The surface that the binder came to cover was mostly helical, with adjoining loops, and mixed aromatic and aliphatic side chains with polar and charged ones. It belonged to a DUF6980 domain-containing protein from Gammaproteobacteria. All structures and outcomes described here were predicted by computation, and none came from an experiment.

Target sequence, possibly a single domain of the protein: MNCSDFKKYWIEGDINDLDADLQEKVLDHFHSCEACSDAALAATLENRGVKVCDYPCVHMAQYAEFYCEQHPDAKDCHDAVIHYDEVFDEYSIPHGDGASQMTIKNCPWCGTKLPASKRDLWFSKLESLGFDDPWDQEIPKEFKSKLWRQHS

Starting sequence of the 67-residue minibinder: MFRLIRIIRAEIPLFRGSISREELEEFEEMAEDLMYRYETGEISDEDAERAMNMLSSMLRGRSRRRQ

Predicted structure:
Amino acid sequence: MNCSDFKKYWIEGDINDLDADLQEKVLDHFHSCEACSDAALAATLENRGVKVCDYPCVHMAQYAEFYCEQHPDAKDCHDAVIHYDEVFDEYSIPHGDGASQMTIKNCPWCGTKLPASKRDLWFSKLESLGFDDPWDQEIPKEFKSKLWRQHS
Amino acid sequence: MFRLIRIIRAEIPLFRGSISREELEEFEEMAEDLMYRYETGEISDEDAERAMNMLSSMLRGRSRRRQ
Repeated sequence: MNCSDFKKYWIEGDINDLDADLQEKVLDHFHSCEACSDAALAATLENRGVKVCDYPCVHMAQYAEFYCEQHPDAKDCHDAVIHYDEVFDEYSIPHGDGASQMTIKNCPWCGTKLPASKRDLWFSKLESLGFDDPWDQEIPKEFKSKLWRQHS
Repeated sequence: MFRLIRIIRAEIPLFRGSISREELEEFEEMAEDLMYRYETGEISDEDAERAMNMLSSMLRGRSRRRQ
């Protein structure tokens, strides 16, 4: 089975509608072709309303959009493998049950380069506006989201 | 029937991060229970296949609630 056939049967079609022999061939291709399994993941995310192209790669799209009903804040969830901080544009791996974060520079699955952290810039801009202790001060609202860095 | 549980297990990783680990484990347990009921003759081939396809559709439906 080639990648074009896989796209037709799994991504554009429904594997549950195929006969048994064709289902097996599609499953074998899914497990042996990373490009096709990544494409299947991308299609699944797009069906959920995730704009995969807004992320550095499909893996970051999946994990940055992680949701757990029992832990609305993903930082509190042991199943959350990757944390994305939109304020600092920073991808990290939670460590010590979420007590600390290990910033990553590349996707551990595909090697795609991730954005450099904007944390130092955030502090520098707030200091220039007169906020030298931003954790204990009422800072401008745009600095509590990604808005502070969209029009710099 | 063995084929149908393989389909559900291939789909589970695609929905990781969309639904909780507990919900994914629940779907896998339901698929194994259906396989057991089929193997013991409690349900027919057609009913088992229909139930598995519904289970797969439910899994895909849960992944869309964040739209």

Each mutant was made from the best design so far, called the parent, and compared with it. Replacements were always in the binder.

## Mutant 1: position 3

With p.Arg3Val in helix 1, the modelled interface improved greatly. The starting design had no reliable placement on the target, whereas Val3 now rested against target Gln23 and Glu24. A compact side chain probably fitted against these residues more easily than a long, flexible arginine. This mutant became the parent.

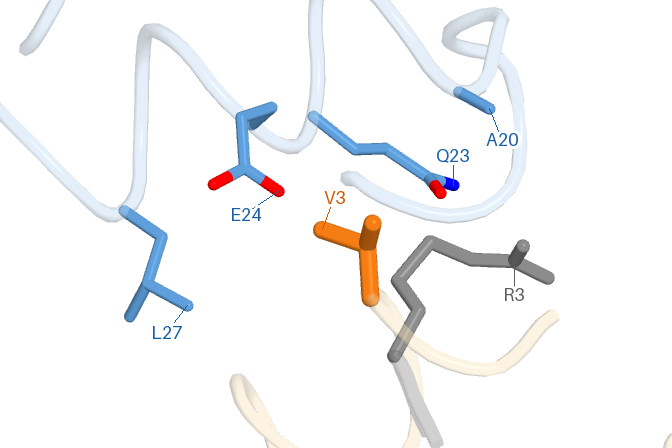
The p.Arg3Val replacement, old side chain in gray and new in orange, with target Ala20, Gln23, Glu24 and Leu27 in blue. The close-ups each come from a single predicted structure, whose polar contacts are dashed; some don't hold up in repeat predictions, and the text doesn't count them.

## Mutant 2: position 10

The helix 1 replacement p.Ala10Phe was predicted to diminish binding sharply. Ala10 had lain against target Phe30, and the mutant could not be placed with confidence. A space suited to a methyl group may have been too small for a ring. Alanine was kept.

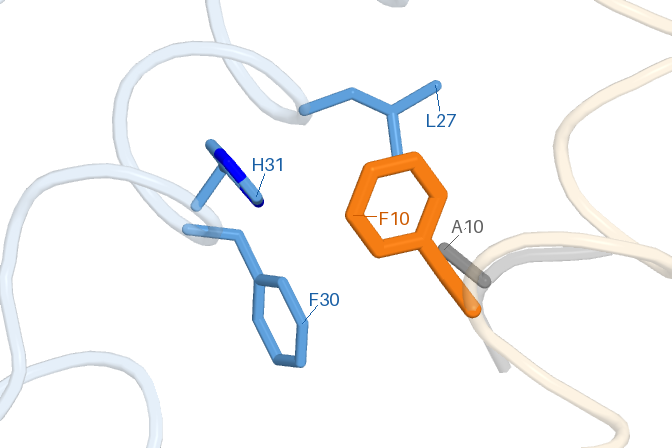
The p.Ala10Phe replacement beside target Leu27, Phe30 and His31.

## Mutant 3: positions 6 and 15

Combining p.Arg6Tyr and p.Phe15Trp in helix 1 gave a far poorer predicted binder. In the parent, Arg6 formed a salt bridge with target Glu24 and touched target Leu27, while Phe15 met target Thr44. The mutant had no dependable pose and was dropped. Lost charge, added bulk or both could have been responsible.

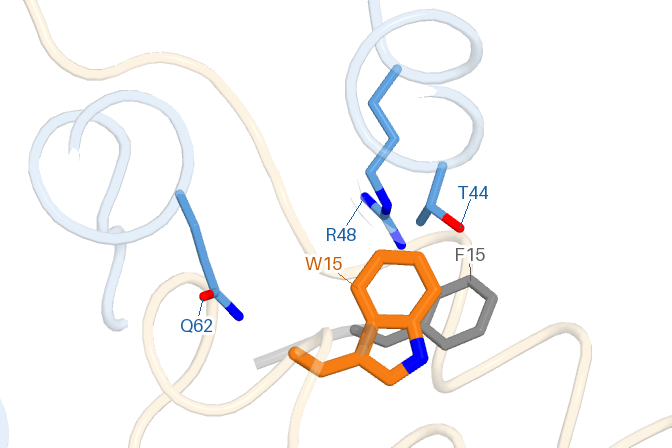
The p.Phe15Trp replacement with target Thr44, Arg48 and Gln62.

## Mutant 4: positions 13 and 14

The helix 1 pair p.Pro13Arg and p.Leu14Met was about level with the parent by the score. Pro13 had only grazed target Gln62, and Arg13 found no lasting partner. Met14 kept leucine's contacts with target Phe30, Ala40 and Leu41, lost target Thr44 and added a backbone hydrogen bond to target Gln62.

The binder shifted, its Ile7 leaving target Trp10 and its Ser18 bonding to target Gln62 and Tyr67, among other exchanges. Methionine seemed an adequate hydrophobic substitute, but neither replacement was retained.

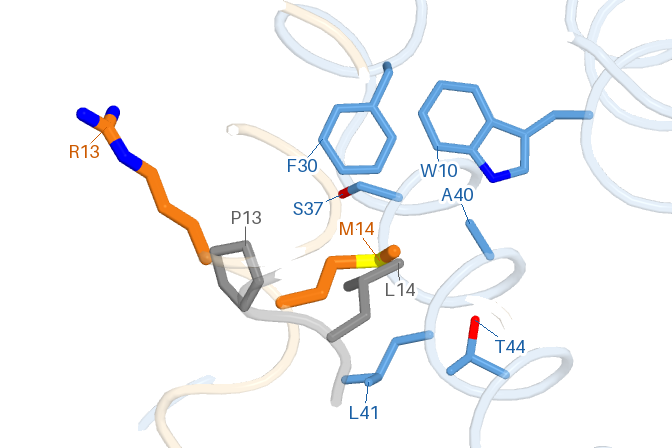
The p.Pro13Arg and p.Leu14Met replacements with target Trp10, Phe30, Ala40, Leu41 and Thr44.

## Mutant 5: position 53

After p.Asn53Lys in helix 3, predicted binding was essentially unchanged. Asn53 had hydrogen-bonded to target Asn16, and lysine leaned on the same residue with a backbone hydrogen bond. Binder Arg60 also gained a bond to the backbone of target Trp10. Either polar side chain apparently served, and the parent stayed.

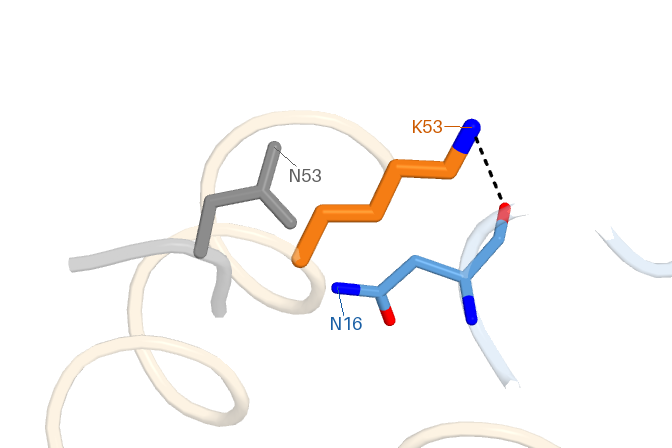
The p.Asn53Lys replacement next to target Asn16.

## Mutant 6: positions 10 and 18

When p.Ala10Trp in helix 1 accompanied p.Ser18Gln in the following loop, the modelled interface deteriorated severely. The parent had set Ala10 against target Phe30 and hydrogen-bonded Ser18 to target Arg48, but this mutant lacked a credible pose and was discarded. Crowding at position 10 would agree with mutant 2, although this pair alone could not assign blame.

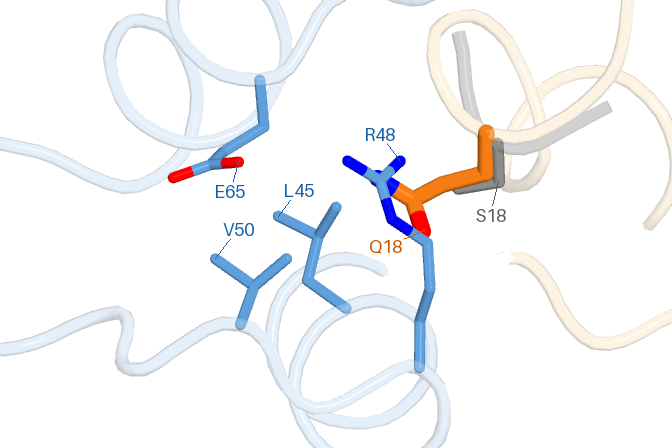
The p.Ser18Gln replacement, overlaid on the parent's pose, with target Leu45, Arg48, Val50 and Glu65.

## Mutant 7: position 14

On its own, p.Leu14Asn in helix 1 was far inferior by the score. Leu14 had nestled among target Phe30, Ala40, Leu41 and Thr44, and with asparagine the binder's placement became uncertain. A polar amide is costly to bury without hydrogen-bond partners, which likely made it a poor match for this largely nonpolar patch. Leucine remained.

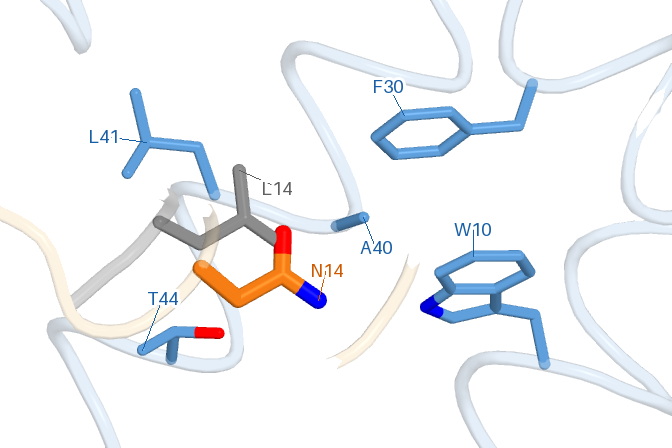
The p.Leu14Asn replacement, overlaid on the parent's pose, among target Trp10, Phe30, Ala40, Leu41 and Thr44.

## Mutant 8: positions 18 and 66

Together, p.Ser18Gln in the loop and p.Arg66His in helix 3 were predicted to boost binding. Where serine had engaged target Arg48, the longer Gln18 lay across target Thr44, Leu45 and Arg48 and hydrogen-bonded to that threonine. Arg66 had held a positive charge close to target Arg48, whereas His66 settled against target Tyr67.

Broader contact and relief of repulsion were both plausible causes, and both replacements entered the parent. The result also pointed to tryptophan as the likelier problem in mutant 6.

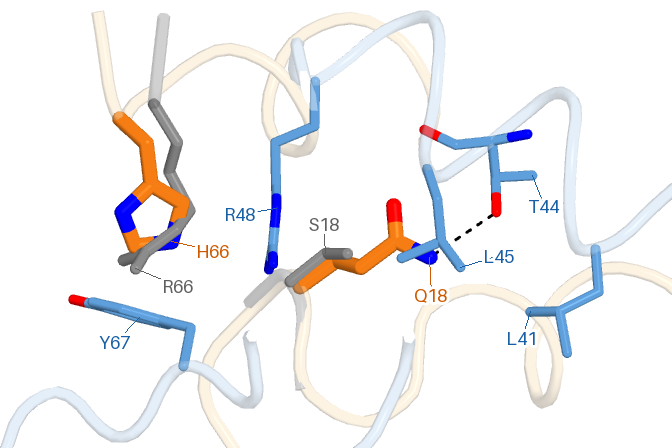
The p.Ser18Gln and p.Arg66His replacements with target Leu41, Thr44, Leu45, Arg48 and Tyr67.

## Mutant 9: position 63

In helix 3, p.Ser63Gly made little difference by the score. Both residues merely brushed target Arg48. The pose shifted, and binder Gln18 gained hydrogen bonds to target Arg48 and Gln62 while binder Gly17 lost its backbone bond with target Tyr67. These changes may have cancelled out, and serine was kept.

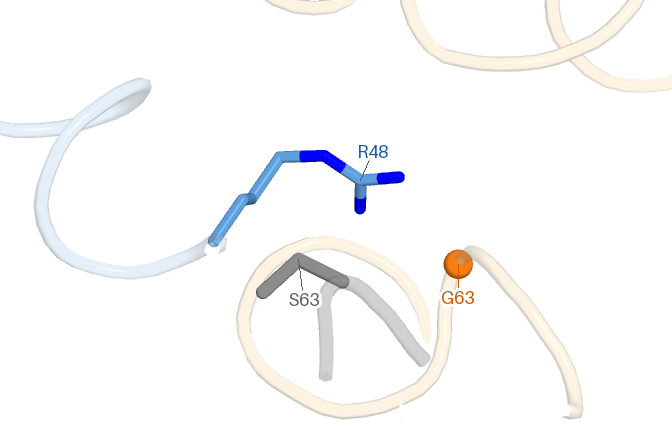
The p.Ser63Gly replacement near target Arg48.

## Mutant 10: positions 10 and 14

With p.Ala10Trp and p.Leu14Val in helix 1, the modelled interaction got much weaker. Both original residues had touched target Phe30, and no trustworthy pose emerged once they were replaced. Tryptophan may have crowded the site, or the shorter valine may have underfilled it, but the effects were not separated. The parent stood.

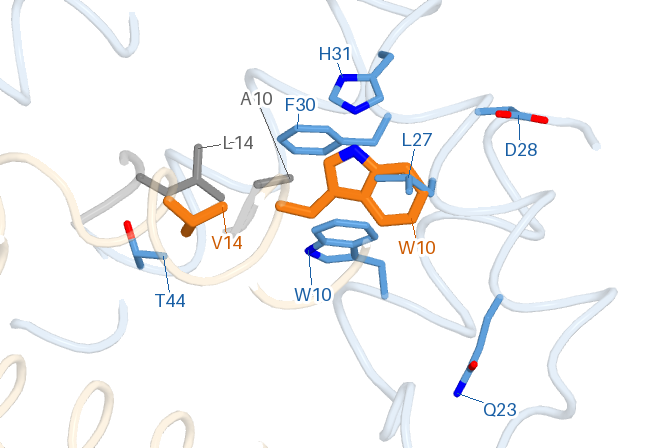
The p.Ala10Trp and p.Leu14Val replacements, overlaid on the parent's pose, with target residues including Trp10, Leu27, Phe30, His31 and Thr44.

## Mutant 11: positions 13 and 19

The mutant carrying p.Pro13Gln in helix 1 and p.Ile19Met in the loop was a poorer predicted binder. Unlike proline, Gln13 reached target Phe30 and made a backbone hydrogen bond to target Gln62. Position 19 traded a marginal contact with target Tyr67 for one with Phe66. Binder Ile7 lost target Trp10, but other contacts formed, so the decline had no clear structural explanation. Neither replacement was kept.

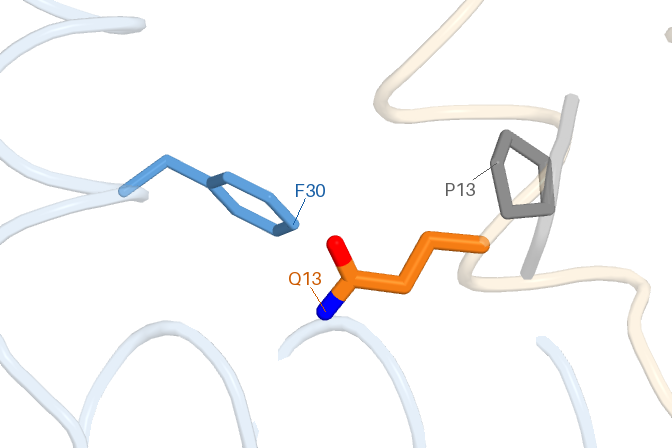
The p.Pro13Gln replacement beside target Phe30.

## Mutant 12: position 17

The loop replacement p.Gly17Val made the modelled interface deteriorate badly. Gly17 had formed backbone hydrogen bonds with target Arg48 and Tyr67, and the valine mutant could not be positioned reliably. Glycine permits close approaches and backbone angles that branched residues resist, which this loop probably needed. It stayed in the parent.

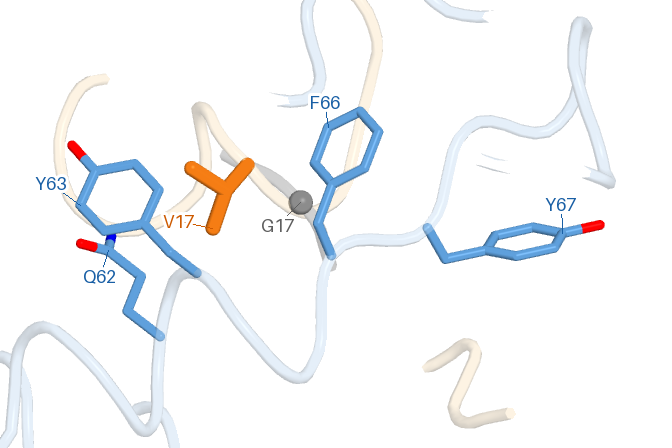
The p.Gly17Val replacement with target Gln62, Tyr63, Phe66 and Tyr67.

## Mutant 13: positions 16 and 18

Introducing p.Arg16Asn and p.Gln18Met into the loop left the design far inferior by the score. Binder Asn16 kept the backbone bond to target Gln62 but engaged target Tyr63 instead of Phe66. Met18 covered the same residues as glutamine and gained a backbone bond to target Arg48, yet lost the hydrogen bond to target Thr44.

That loss, or removal of the arginine, may have mattered. Binder Gly17 also lost its bond with target Tyr67, though mutant 9 had tolerated this. The pair was dropped.

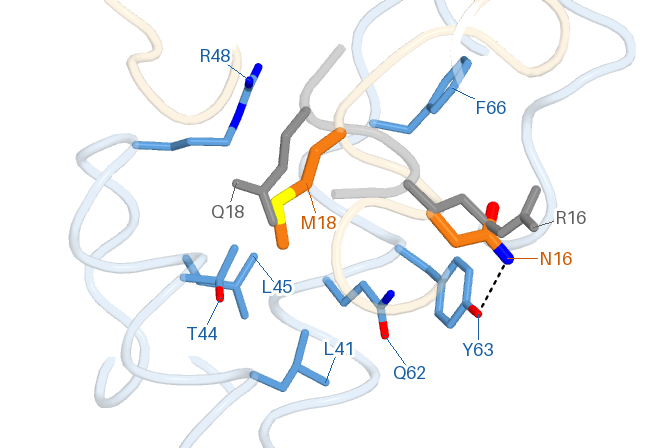
The p.Arg16Asn and p.Gln18Met replacements with target Thr44, Leu45, Arg48, Gln62, Tyr63 and Phe66.

## Mutant 14: positions 6 and 14

Pairing p.Arg6Lys with p.Leu14Ala in helix 1 was predicted to diminish binding greatly. The parent's Arg6 had paired with target Glu24 and its Leu14 had covered the patch around target Phe30, but the mutant found no convincing placement. Since lysine preserved the charge, lost hydrophobic bulk seemed the likelier cause, though unproven. Both were rejected.

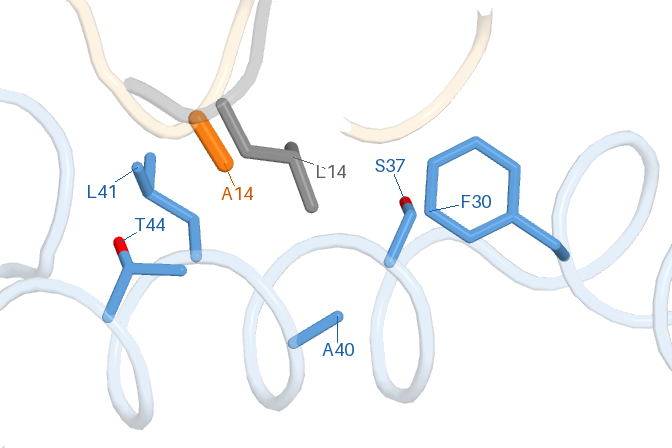
The p.Leu14Ala replacement, overlaid on the parent's pose, with target Phe30, Ser37, Ala40, Leu41 and Thr44.

## Mutant 15: positions 3 and 6

Following p.Val3Thr and p.Arg6Val in helix 1, the modelled interaction got weaker. Thr3 still met target Gln23 and Glu24, and Val6 still touched target Leu27, but the salt bridge to target Glu24 was gone. The binder also shifted, rearranging its loop's hydrogen bonds and parting its Arg21 from target Asp79. The missing charge pair was one plausible cause, and the parent was retained.

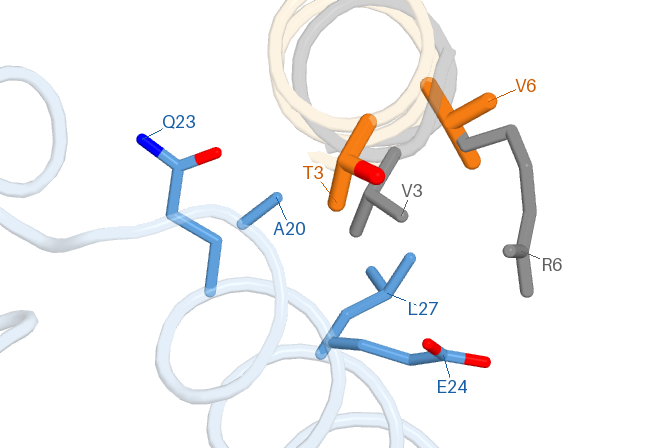
The p.Val3Thr and p.Arg6Val replacements with target Ala20, Gln23, Glu24 and Leu27.

## Mutant 16: positions 17 and 63

Joining p.Gly17Thr in the loop to p.Ser63Glu in helix 3 produced a much poorer predicted binder. Gly17 had bonded to target Arg48 and Tyr67, while Ser63 only skimmed that arginine. The mutant's pose was unreliable, as with valine at position 17, suggesting that branching again disturbed the loop, although glutamate could have contributed. Neither was carried forward.

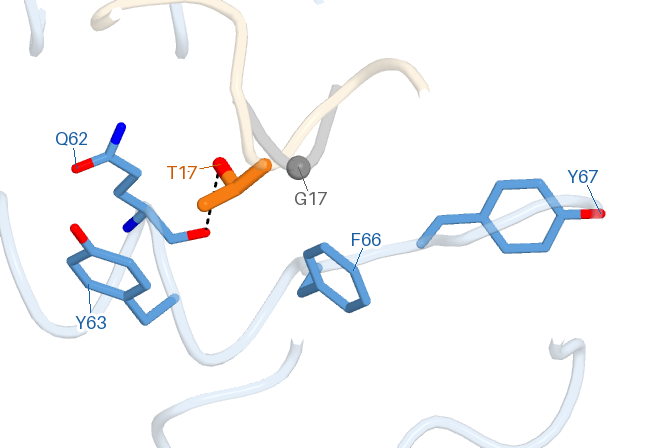
The p.Gly17Thr replacement with target Gln62, Tyr63, Phe66 and Tyr67.

## Mutant 17: positions 11 and 15

With p.Glu11Lys and p.Phe15Tyr in helix 1, the modelled interaction got stronger. Position 11 still lay against target Trp10 and position 15 against target Thr44, so the local contacts did not explain the gain. Elsewhere, binder Arg60 and Arg64 reached target Asn47, which may have outweighed a new approach of binder Glu22 to the like-charged target Glu69. Both replacements passed into the parent, their separate effects unknown.

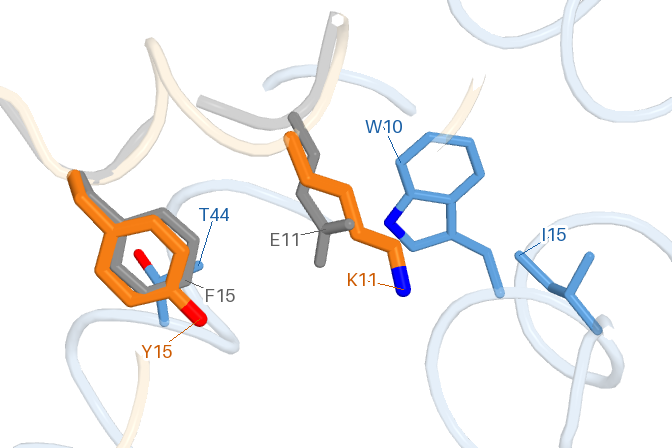
The p.Glu11Lys and p.Phe15Tyr replacements with target Trp10, Ile15 and Thr44.

## Mutant 18: positions 23 and 49

The combination of p.Glu23Thr in helix 2 and p.Glu49Arg in helix 3 was inferior by the score. Binder position 23 had no stable target contact either way, and position 49 moved from faint contact with target Asn16 to target Gln23. Despite new polar contacts elsewhere, binder Leu4 came away from target Ile15, Asn16 and Gln23, suggesting an indirect cost. The parent was unchanged.

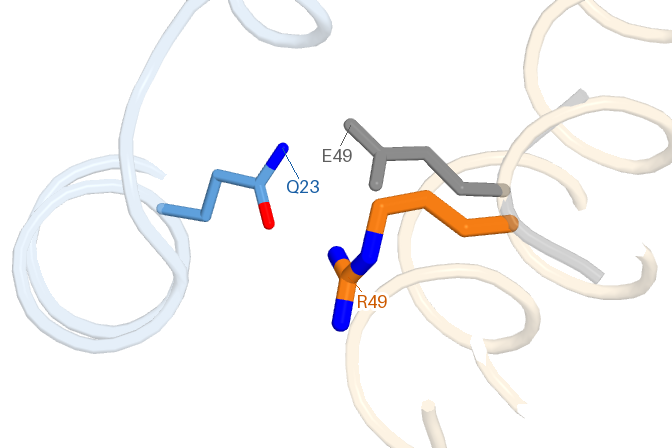
The p.Glu49Arg replacement near target Gln23, with the parent overlaid on the mutant's pose.

## Mutant 19: positions 19 and 56

Under p.Ile19Met in the loop and p.Ser56Gln in helix 3, the modelled interface deteriorated markedly. Position 19 stayed at the fringe of target Tyr67, and Gln56 gained a hydrogen bond to target Asn16 that serine had lacked. However, binder Leu4 lost target Ile15 and binder Ile7 lost target Trp10. Looser hydrophobic packing may have contributed, without clearly explaining so large a decline. Both were discarded.

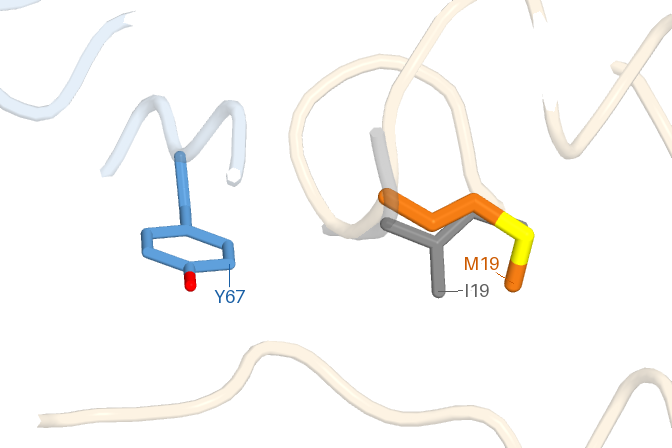
The p.Ile19Met replacement beside target Tyr67.

## The resulting design

Mutant 17 was the best overall, a far better predicted binder than the start, with a confidently modelled interface. It carried p.Arg3Val, p.Glu11Lys, p.Phe15Tyr, p.Ser18Gln and p.Arg66His.

Final sequence: MFVLIRIIRAKIPLYRGQISREELEEFEEMAEDLMYRYETGEISDEDAERAMNMLSSMLRGRSRRHQ

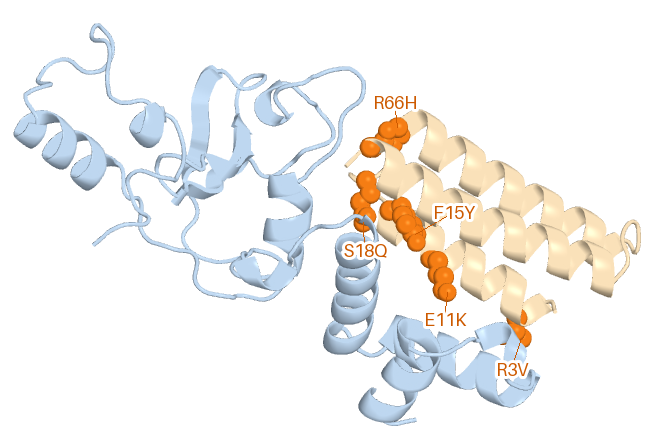
The whole final complex, with the target pale blue, the binder pale orange and side chains that differ from the start as orange spheres.

Along binder helix 1, the predictions favored a closely fitted hydrophobic face. This meant compact valine at position 3, small alanine at 10 against target Phe30, and leucine or methionine at 14 over target Phe30, Ala40 and Leu41. Binder Leu4 and Ile7, never replaced, covered the area around target Ile15. Alongside them, the favored design had Arg6 paired with target Glu24, Lys11 against target Trp10 and Tyr15 against target Thr44.

In the binder's loop, the predictions favored glycine at 17 for backbone bonding, flanked by Arg16 and Gln18, whose long polar side chains offered hydrogen bonds. Beyond the loop, binder Arg21 paired with target Asp79, and histidine at 66 met target Tyr67 where arginine had faced a like charge.

The predictions argued against large rings at binder position 10, polar or probably shortened side chains at 14, and branched ones at 17. More tentatively, they disfavored removing the charge at 6 or gaining peripheral hydrogen bonds at the expense of helix 1 packing.